Fitting a minibinder to the ATP synthase epsilon chain

A phenylalanine stands out on one strand of the chloroplast ATP synthase epsilon chain from Pavlovaceae, offering an aromatic ring amid aliphatic and polar side chains. This protein is our target, and the binder is a 69-residue miniprotein.

Target sequence: MILSVIIIAPDRTFWQTEAEEAILPTTTGQIGILTGHAPLLASLDIGVLRVKSNGKWFPLVVIEGFAEVSDNKLTVVVNAAEQGSSINFDEAKSDLEKIPQISDESKSPKEKLSAIKLVKKIRARALAAELSLAIK

Starting binder: MSRPELLRELKREFDELVEEFEEENDDVVKVALYPADSEPRPAPLADNSTEVPLKFNGREYRIVFIHER

Predicted structure:
């Protein structure tokens, strides 16, 4: 049995593949999806989505969205996606050093929300890049 | 309309409501979407949440905003 995965961005299909497993960064925690999983609709946080295809894990950064599981089909719709393998690890790691400054600068309501999302994105990009290097 | 296209449209309507809510509410830290007829209510149940309905394609959903404490 195989899981059919499609990841959709606003302007295009980002990635479509067949997978043994996926791990979703839902707003309530990480959820593993295998073939035969019950129907599910879950909100995705900014984080790392992992897809296992042909015995290899592919980490992706996803920016807020949904995941739906039905009939061994996983459909992911997100604001943005980025493959971990396309992320420069040294650059992503350097961006982690900016987090304390970002947190200290968020004073207005709009800036506070933007800072929370930016910190999540920076952490996710670093993790995805690291995982992509380790899996090779 | 295919299922992926329906989910994309649902996300577009969801994003519009969330943007409007976040413009008026500066303390939102998480946002979640559930079908209104979802039998198990997903955890966590937070005292600091607001629910907003969303109707799409004949179905009703709940948008849950979690506020910072």
């Amino acid at each position: 049995m195989i899981l059919s995965v499609i990841i959709i961005a606003p302007d295009r299909t980002f990635w479509q593949t067949e997978a043994e497993e996926a791990i979703l960064p839902t707003t309530t925690g990480q959820i593993g999806i295998l073939t035969g999983h019950a129907p599910l609709l879950a909100s995705l946080d900014i984080g790392v989505l992992r897809v296992k295809s042909n015995g290899k894990w592919f980490p992706l950064v996803v920016i807020e969205g949904f995941a739906e599981v039905s009939d061994n089909k996983l459909t992911v719709v997100v604001n943005a996606a980025e493959q971990g393998s396309s992320i420069n690890f040294d650059e992503a790691k350097s961006d982690l050093e900016k987090i304390p400054q970002i947190s200290d600068e968020s004073k207005s309501p709009k800036e506070k929300l933007s800072a929370i999302k930016l910190v999540k994105k920076i952490r996710a990009r670093a993790l995805a890049a690291e995982l992509s290097l380790a899996i090779k | 309309m295919s299922r992926p296209e329906l989910l994309r449209e649902l996300k577009r309507e969801f994003d519009e409501l969330v943007e409007e809510f976040e413009e008026e509410n500066d303390d939102v830290v998480k946002v979640a979407l559930y079908p209104a007829d979802s039998e198990p209510r997903p955890a966590p149940l937070a005292d600091n949440s607001t629910e907003v309905p969303l109707k799409f394609n004949g179905r009703e959903y709940r948008i849950v905003f979690i506020h910072e404490r």

That phenylalanine is F66. At the start, the binder's first helix lays L10, K11 and F14 against it, while L33 reaches it from the first strand and also forms a backbone hydrogen bond with target S43. Farther away, binder E22 and D26 meet a helical part of the target.

All structures and binding effects here are computed, with nothing measured at the bench. Each mutant is built from and compared with the parent, meaning the best design so far.

1. With P4F and K11L in the first helix, the target is predicted to be engaged about as well as by the parent. F4 keeps proline's contacts with target I8 and T75 and adds I6. L11 covers much of the same patch as lysine, including target F66 and V77, but cannot hydrogen bond to N79, which pairs with binder D15 instead. Gains and losses may cancel, and neither replacement is kept.

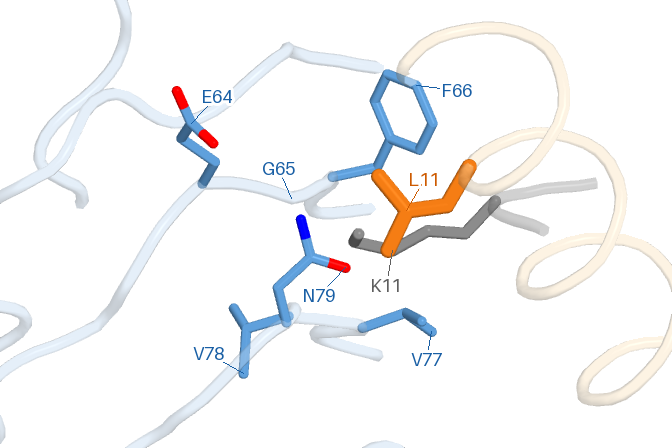
K11L beside target E64, G65, F66, V77, V78 and N79, with the old side chain gray, the new one orange and target residues blue. Throughout, dashed lines are the polar contacts of just the one model drawn; a bond that most other predictions lack is treated as absent in the text.

2. If the loop replacements V28T and P44I go ahead, the parent is expected to be roughly matched as a binder. Threonine is close to valine in size, and both just graze target L113. Binder P44 rests against target T28, whereas isoleucine finds no lasting partner, suggesting that this contact contributes little. The parent stays.

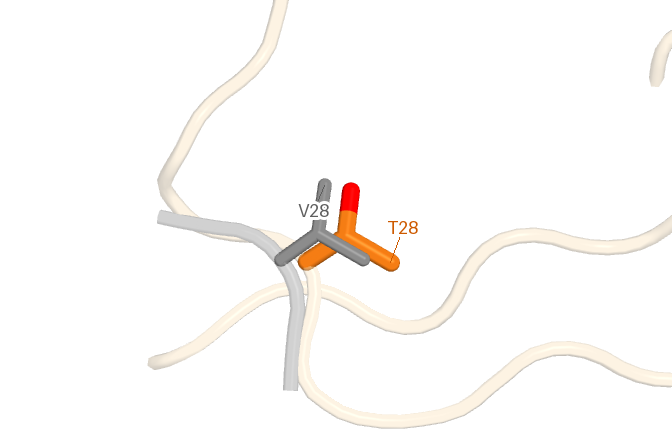
V28T, with no target residue near enough to be drawn.

3. K30Q, in the first strand, is expected to strengthen the complex. Lysine and glutamine both donate a hydrogen bond to the backbone of target T27, so the contacts do not explain the gain. One possibility is that a neutral amide costs less to draw out of water than a charged amine does. Q30 is carried forward.

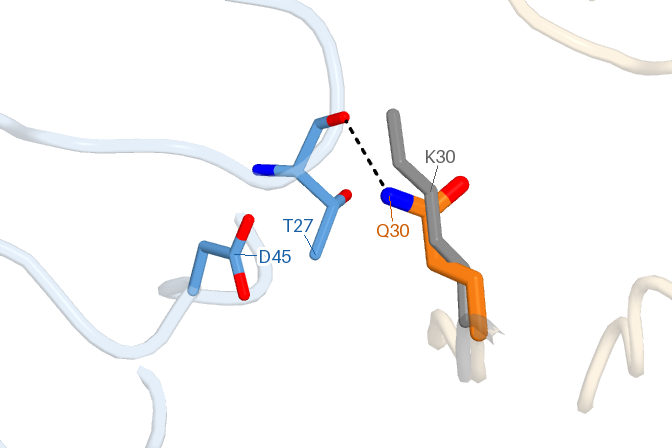
K30Q with target T27 and D45.

4. With A32D on the same strand, the modelled binder engages the target better than the parent does. Alanine only brushes target T27 and S43, while aspartate can accept a hydrogen bond and forms one with T27. Binder L33 also gains target L41, although three helix residues each lose a target partner: P4 loses T75, L7 loses V77 and F14 loses F66. The better fit along the strand appears to outweigh those losses, and this mutant becomes the parent.

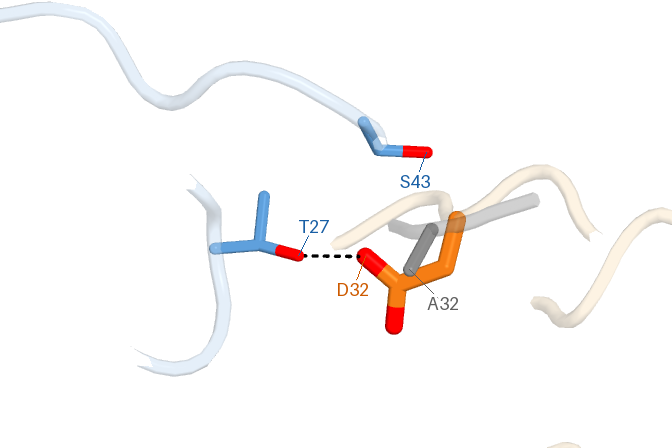
A32D with target T27 and S43.

5. If K11L in the helix is combined with P35R in the first strand, the parent is predicted to remain the better binder. Leucine again gives up the hydrogen bond to target N79, and binder D15 again takes it over. Arginine scarcely meets target L41, where proline sits snugly, and binder L33 loses L41 too. Because K11L also appears in an earlier tie, suspicion falls on the disturbed L41 contacts, but neither replacement is tested alone. Both are dropped.

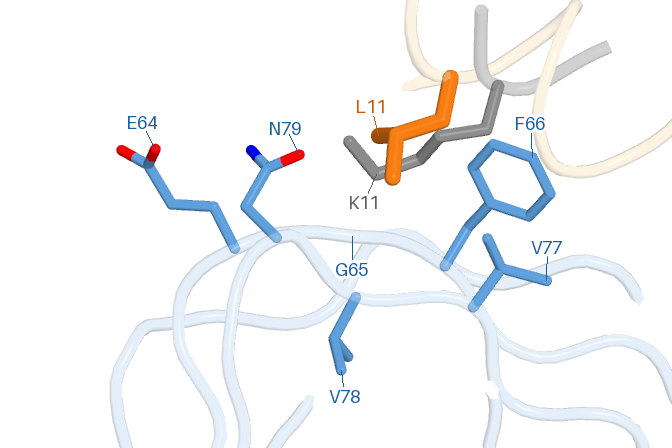
K11L among target E64, G65, F66, V77, V78 and N79.

6. D32P is expected to weaken the complex. Proline cannot supply the side-chain hydrogen bond to target T27 and only skims T27 and S43. The helix contacts lost with A32D return, but binder L33 and P35 both come away from target L41. Proline's ring restricts the backbone, which may unsettle its neighbours in the strand. D32 stays.

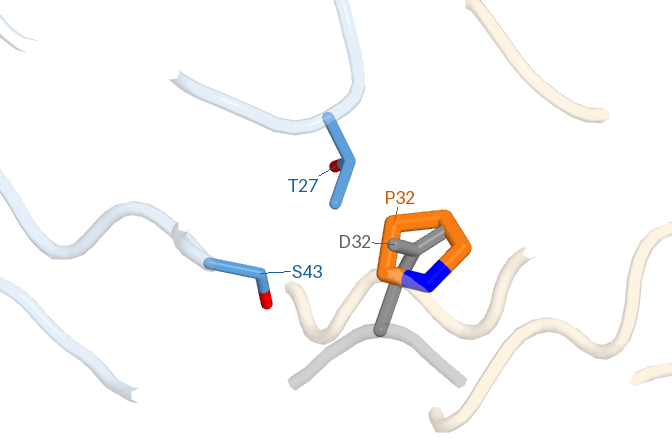
D32P next to target T27 and S43.

7. With L33Q in place, predicted binding is far worse than the parent's. Glutamine preserves the backbone hydrogen bond to target S43 and lies against S43 and F66, but leucine's contact with L41 disappears, as does the bond from binder D32 to target T27. A polar amide is probably a poor occupant of the greasy space between L41 and F66. New contacts elsewhere, with target P10 and P109, do not compensate, and L33 is retained.

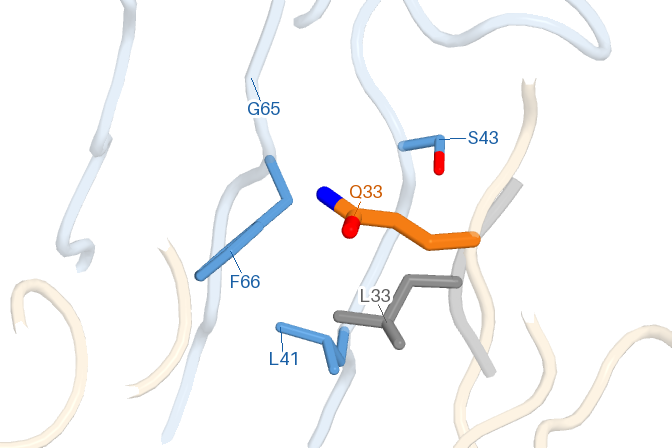
L33Q with target L41, S43, G65 and F66.

8. If D32L goes ahead, the parent is expected to be much the better binder. Leucine leans on target T27 where aspartate hydrogen bonds to it, and binder L7 regains target V77. Alanine, proline and leucine all trail aspartate here, which suggests that this position benefits from a polar partner for T27 and that mere contact is no substitute. The mutant is set aside.

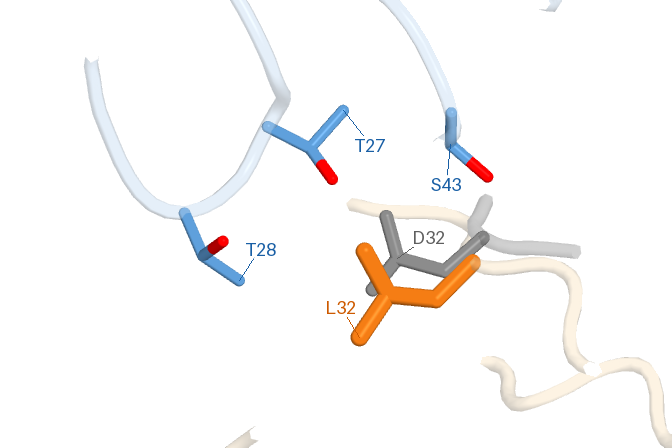
D32L with target T27, T28 and S43.

9. Together, L7I in the helix and E68A near the binder's C terminus are expected to weaken the complex. Isoleucine keeps leucine's contacts with the target's own E68 and T75 and adds V77, while binder F14 returns to target F66. Alanine, however, removes the salt bridge from binder E68 to target K112. That loss is a plausible cause, as is the lower helix preference of a beta-branched side chain, and this mutant cannot separate them. Neither is kept.

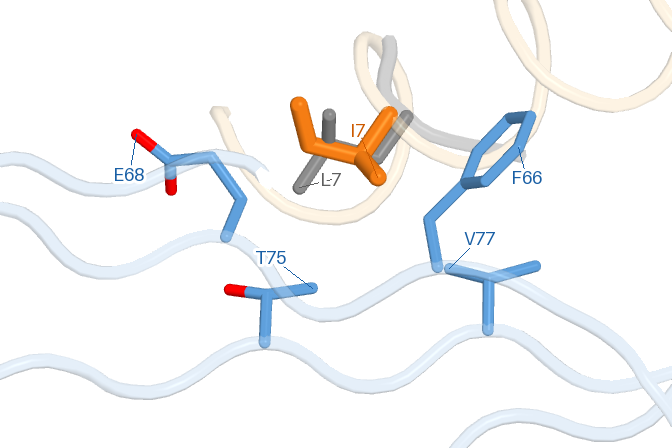
L7I with target F66, E68, T75 and V77.

10. With D15Q in the helix, the target is predicted to be held less well than by the parent. Both side chains make only glancing contact with target N79, so the contacts offer no clear explanation. Removing a negative charge might alter the local electrostatics, but that is conjecture. D15 remains.

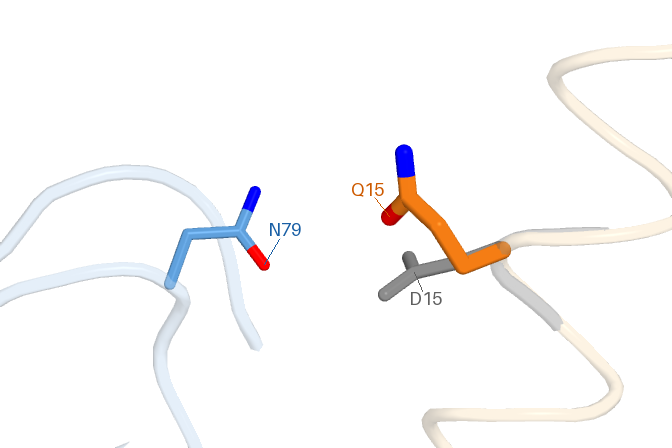
D15Q near target N79.

11. If the helix takes P4E and F14L, the parent is predicted to be outperformed. The parent's F14 has no stable hold on the target, whereas the smaller leucine settles against F66. Position 4 stays peripheral, brushing target I6 and I8 either way and trading a light touch on T75 for one on T13. Leucine may fit the ring better, and glutamate may suit the start of a helix, but the credit belongs to the pair. Both enter the new parent.

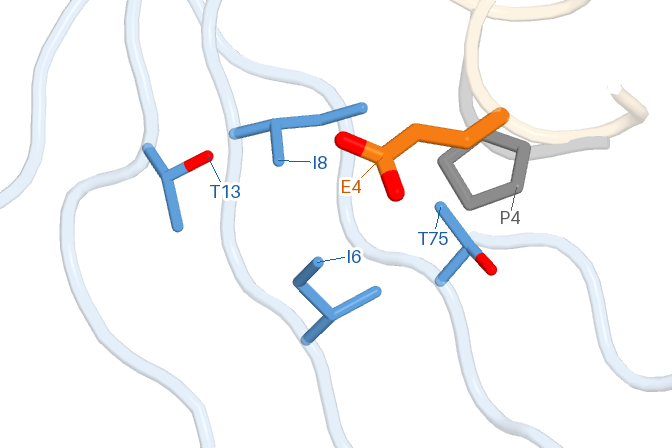
P4E with target I6, I8, T13 and T75.

12. L45V is expected to leave the complex essentially unchanged. This loop position makes no sustained contact with the target as either leucine or valine, so shortening the side chain probably has little to disturb. With no gain to keep, the parent retains L45.

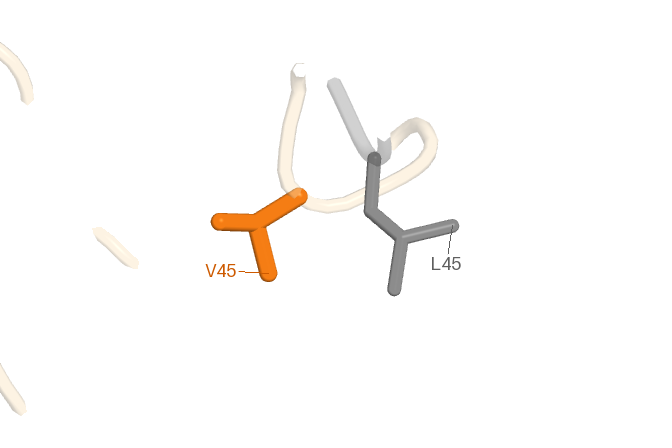
L45V, with no target residue within drawing distance.

13. With V28Q and E68D in the binder's loops, modelled binding is far worse than the parent's. Glutamine presses against target K110 and L113, where valine only grazes L113. Binder E68 touches target K112 just lightly in this parent, and the shorter aspartate makes faint contacts with P109, K112, L113 and I116. Elsewhere, binder D26 loses target P109, Q30 stops resting on target T27, and D32 trades its hydrogen bond to T27 for simple contact. The pair may nudge the binder out of position, and both are discarded.

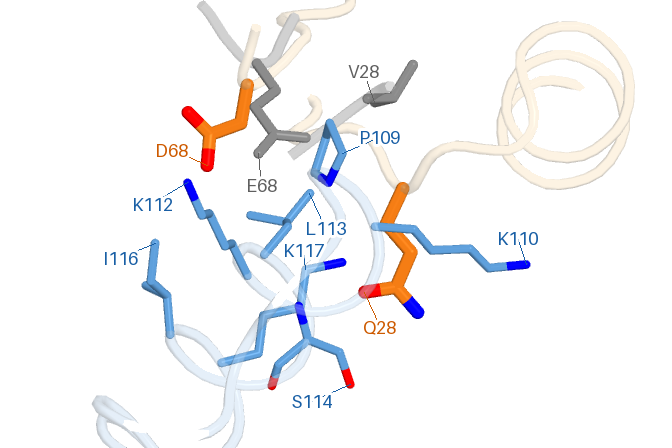
V28Q and E68D, with the old binder laid onto the new pose, beside target P109, K110, K112, L113, S114, I116 and K117.

14. If L10M goes into the helix, the parent is expected to bind better than the mutant. Both side chains lie against target F66, but the surroundings change. Binder R8 and K11 lose target P10, and R8 loses its hydrogen bond to target T13, while binder E4 and K11 pick up target I6 and G65, respectively. The longer, more flexible methionine may seat the helix differently. L10 stays.

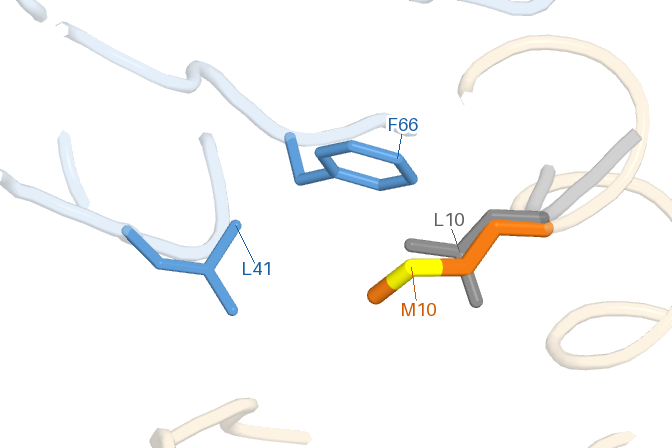
L10M with target L41 and F66.

15. E4P with K11F is expected to weaken the complex greatly. In the parent, E4 sits at the fringe, while K11 runs along target P10, F66, V77 and V78 and hydrogen bonds to N79. The mutant cannot be placed reliably on the target, so its contacts are unknown. Earlier parents tolerate P4, making the bulky ring at position 11 the likelier culprit, though that remains an inference. Neither replacement survives.

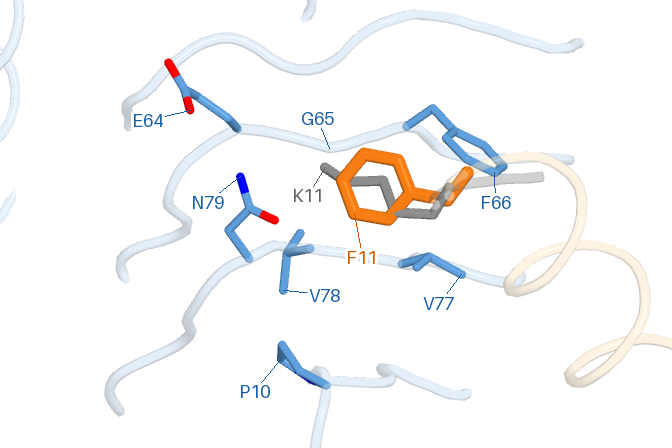
K11F with target P10, E64, G65, F66, V77, V78 and N79.

16. With L17I in the helix and I66T in the third strand, the target is predicted to be engaged better than by the parent. Neither position has a lasting target contact before or after, and the interface change lies elsewhere, with binder D32 now resting against target S43. The contacts explain little, though a subtle adjustment of the binder's own fold is possible. Both replacements are kept.

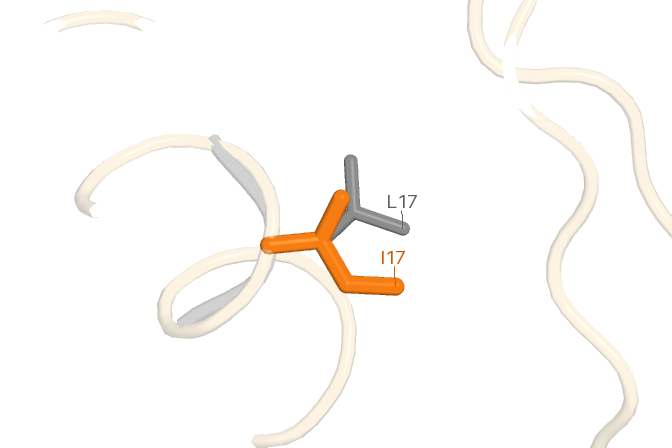
L17I, with no target residue close enough to show.

Mutant 16 is the best design overall. It carries P4E, F14L, L17I, K30Q, A32D and I66T, has a confidently modelled interface, and is predicted to bind far better than the starting design.

Final binder: MSREELLRELKRELDEIVEEFEEENDDVVQVDLYPADSEPRPAPLADNSTEVPLKFNGREYRIVFTHER

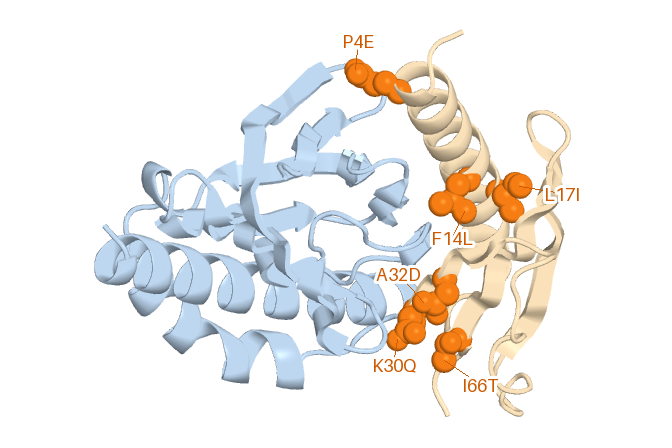
The whole final complex, with the target pale blue, the binder pale orange and side chains that differ from the start as orange spheres.

What does this target want from a binder? The predictions favor a hydrophobic centre built around target F66 and L41. Binder leucines at 10, 14 and 33 surround F66, while L33, P35 and Y61 cover L41. Avoid glutamine at 33, and be wary even of methionine at 10. Leucine at 14 and proline at 35 look useful, though the evidence for each comes from paired replacements.

Around that centre, the predictions favor well-placed polar groups. Facing target T27, that means glutamine over lysine at binder position 30, and a hydrogen-bonding aspartate at 32 over alanine, proline or leucine. Lysine appears to suit position 11, with a hydrocarbon stem for the F66 patch and a tip that bonds to target N79, and no mutant that replaces it improves on its parent. Aspartate is also preferred to glutamine at nearby position 15.

At the edges of the final model, binder R3 forms a salt bridge with target E68, binder L7 rests on target E68 and T75, and binder R8 and R12 hydrogen bond to the backbone around target P10. On the helical side, binder D26 meets target P109 and binder E68 pairs with target K112. The predictions favor leaving that glutamate alone, although it is only ever changed alongside another residue. Throughout, they favor preserving the fit at F66, L41 and T27 over adding contacts at the rim.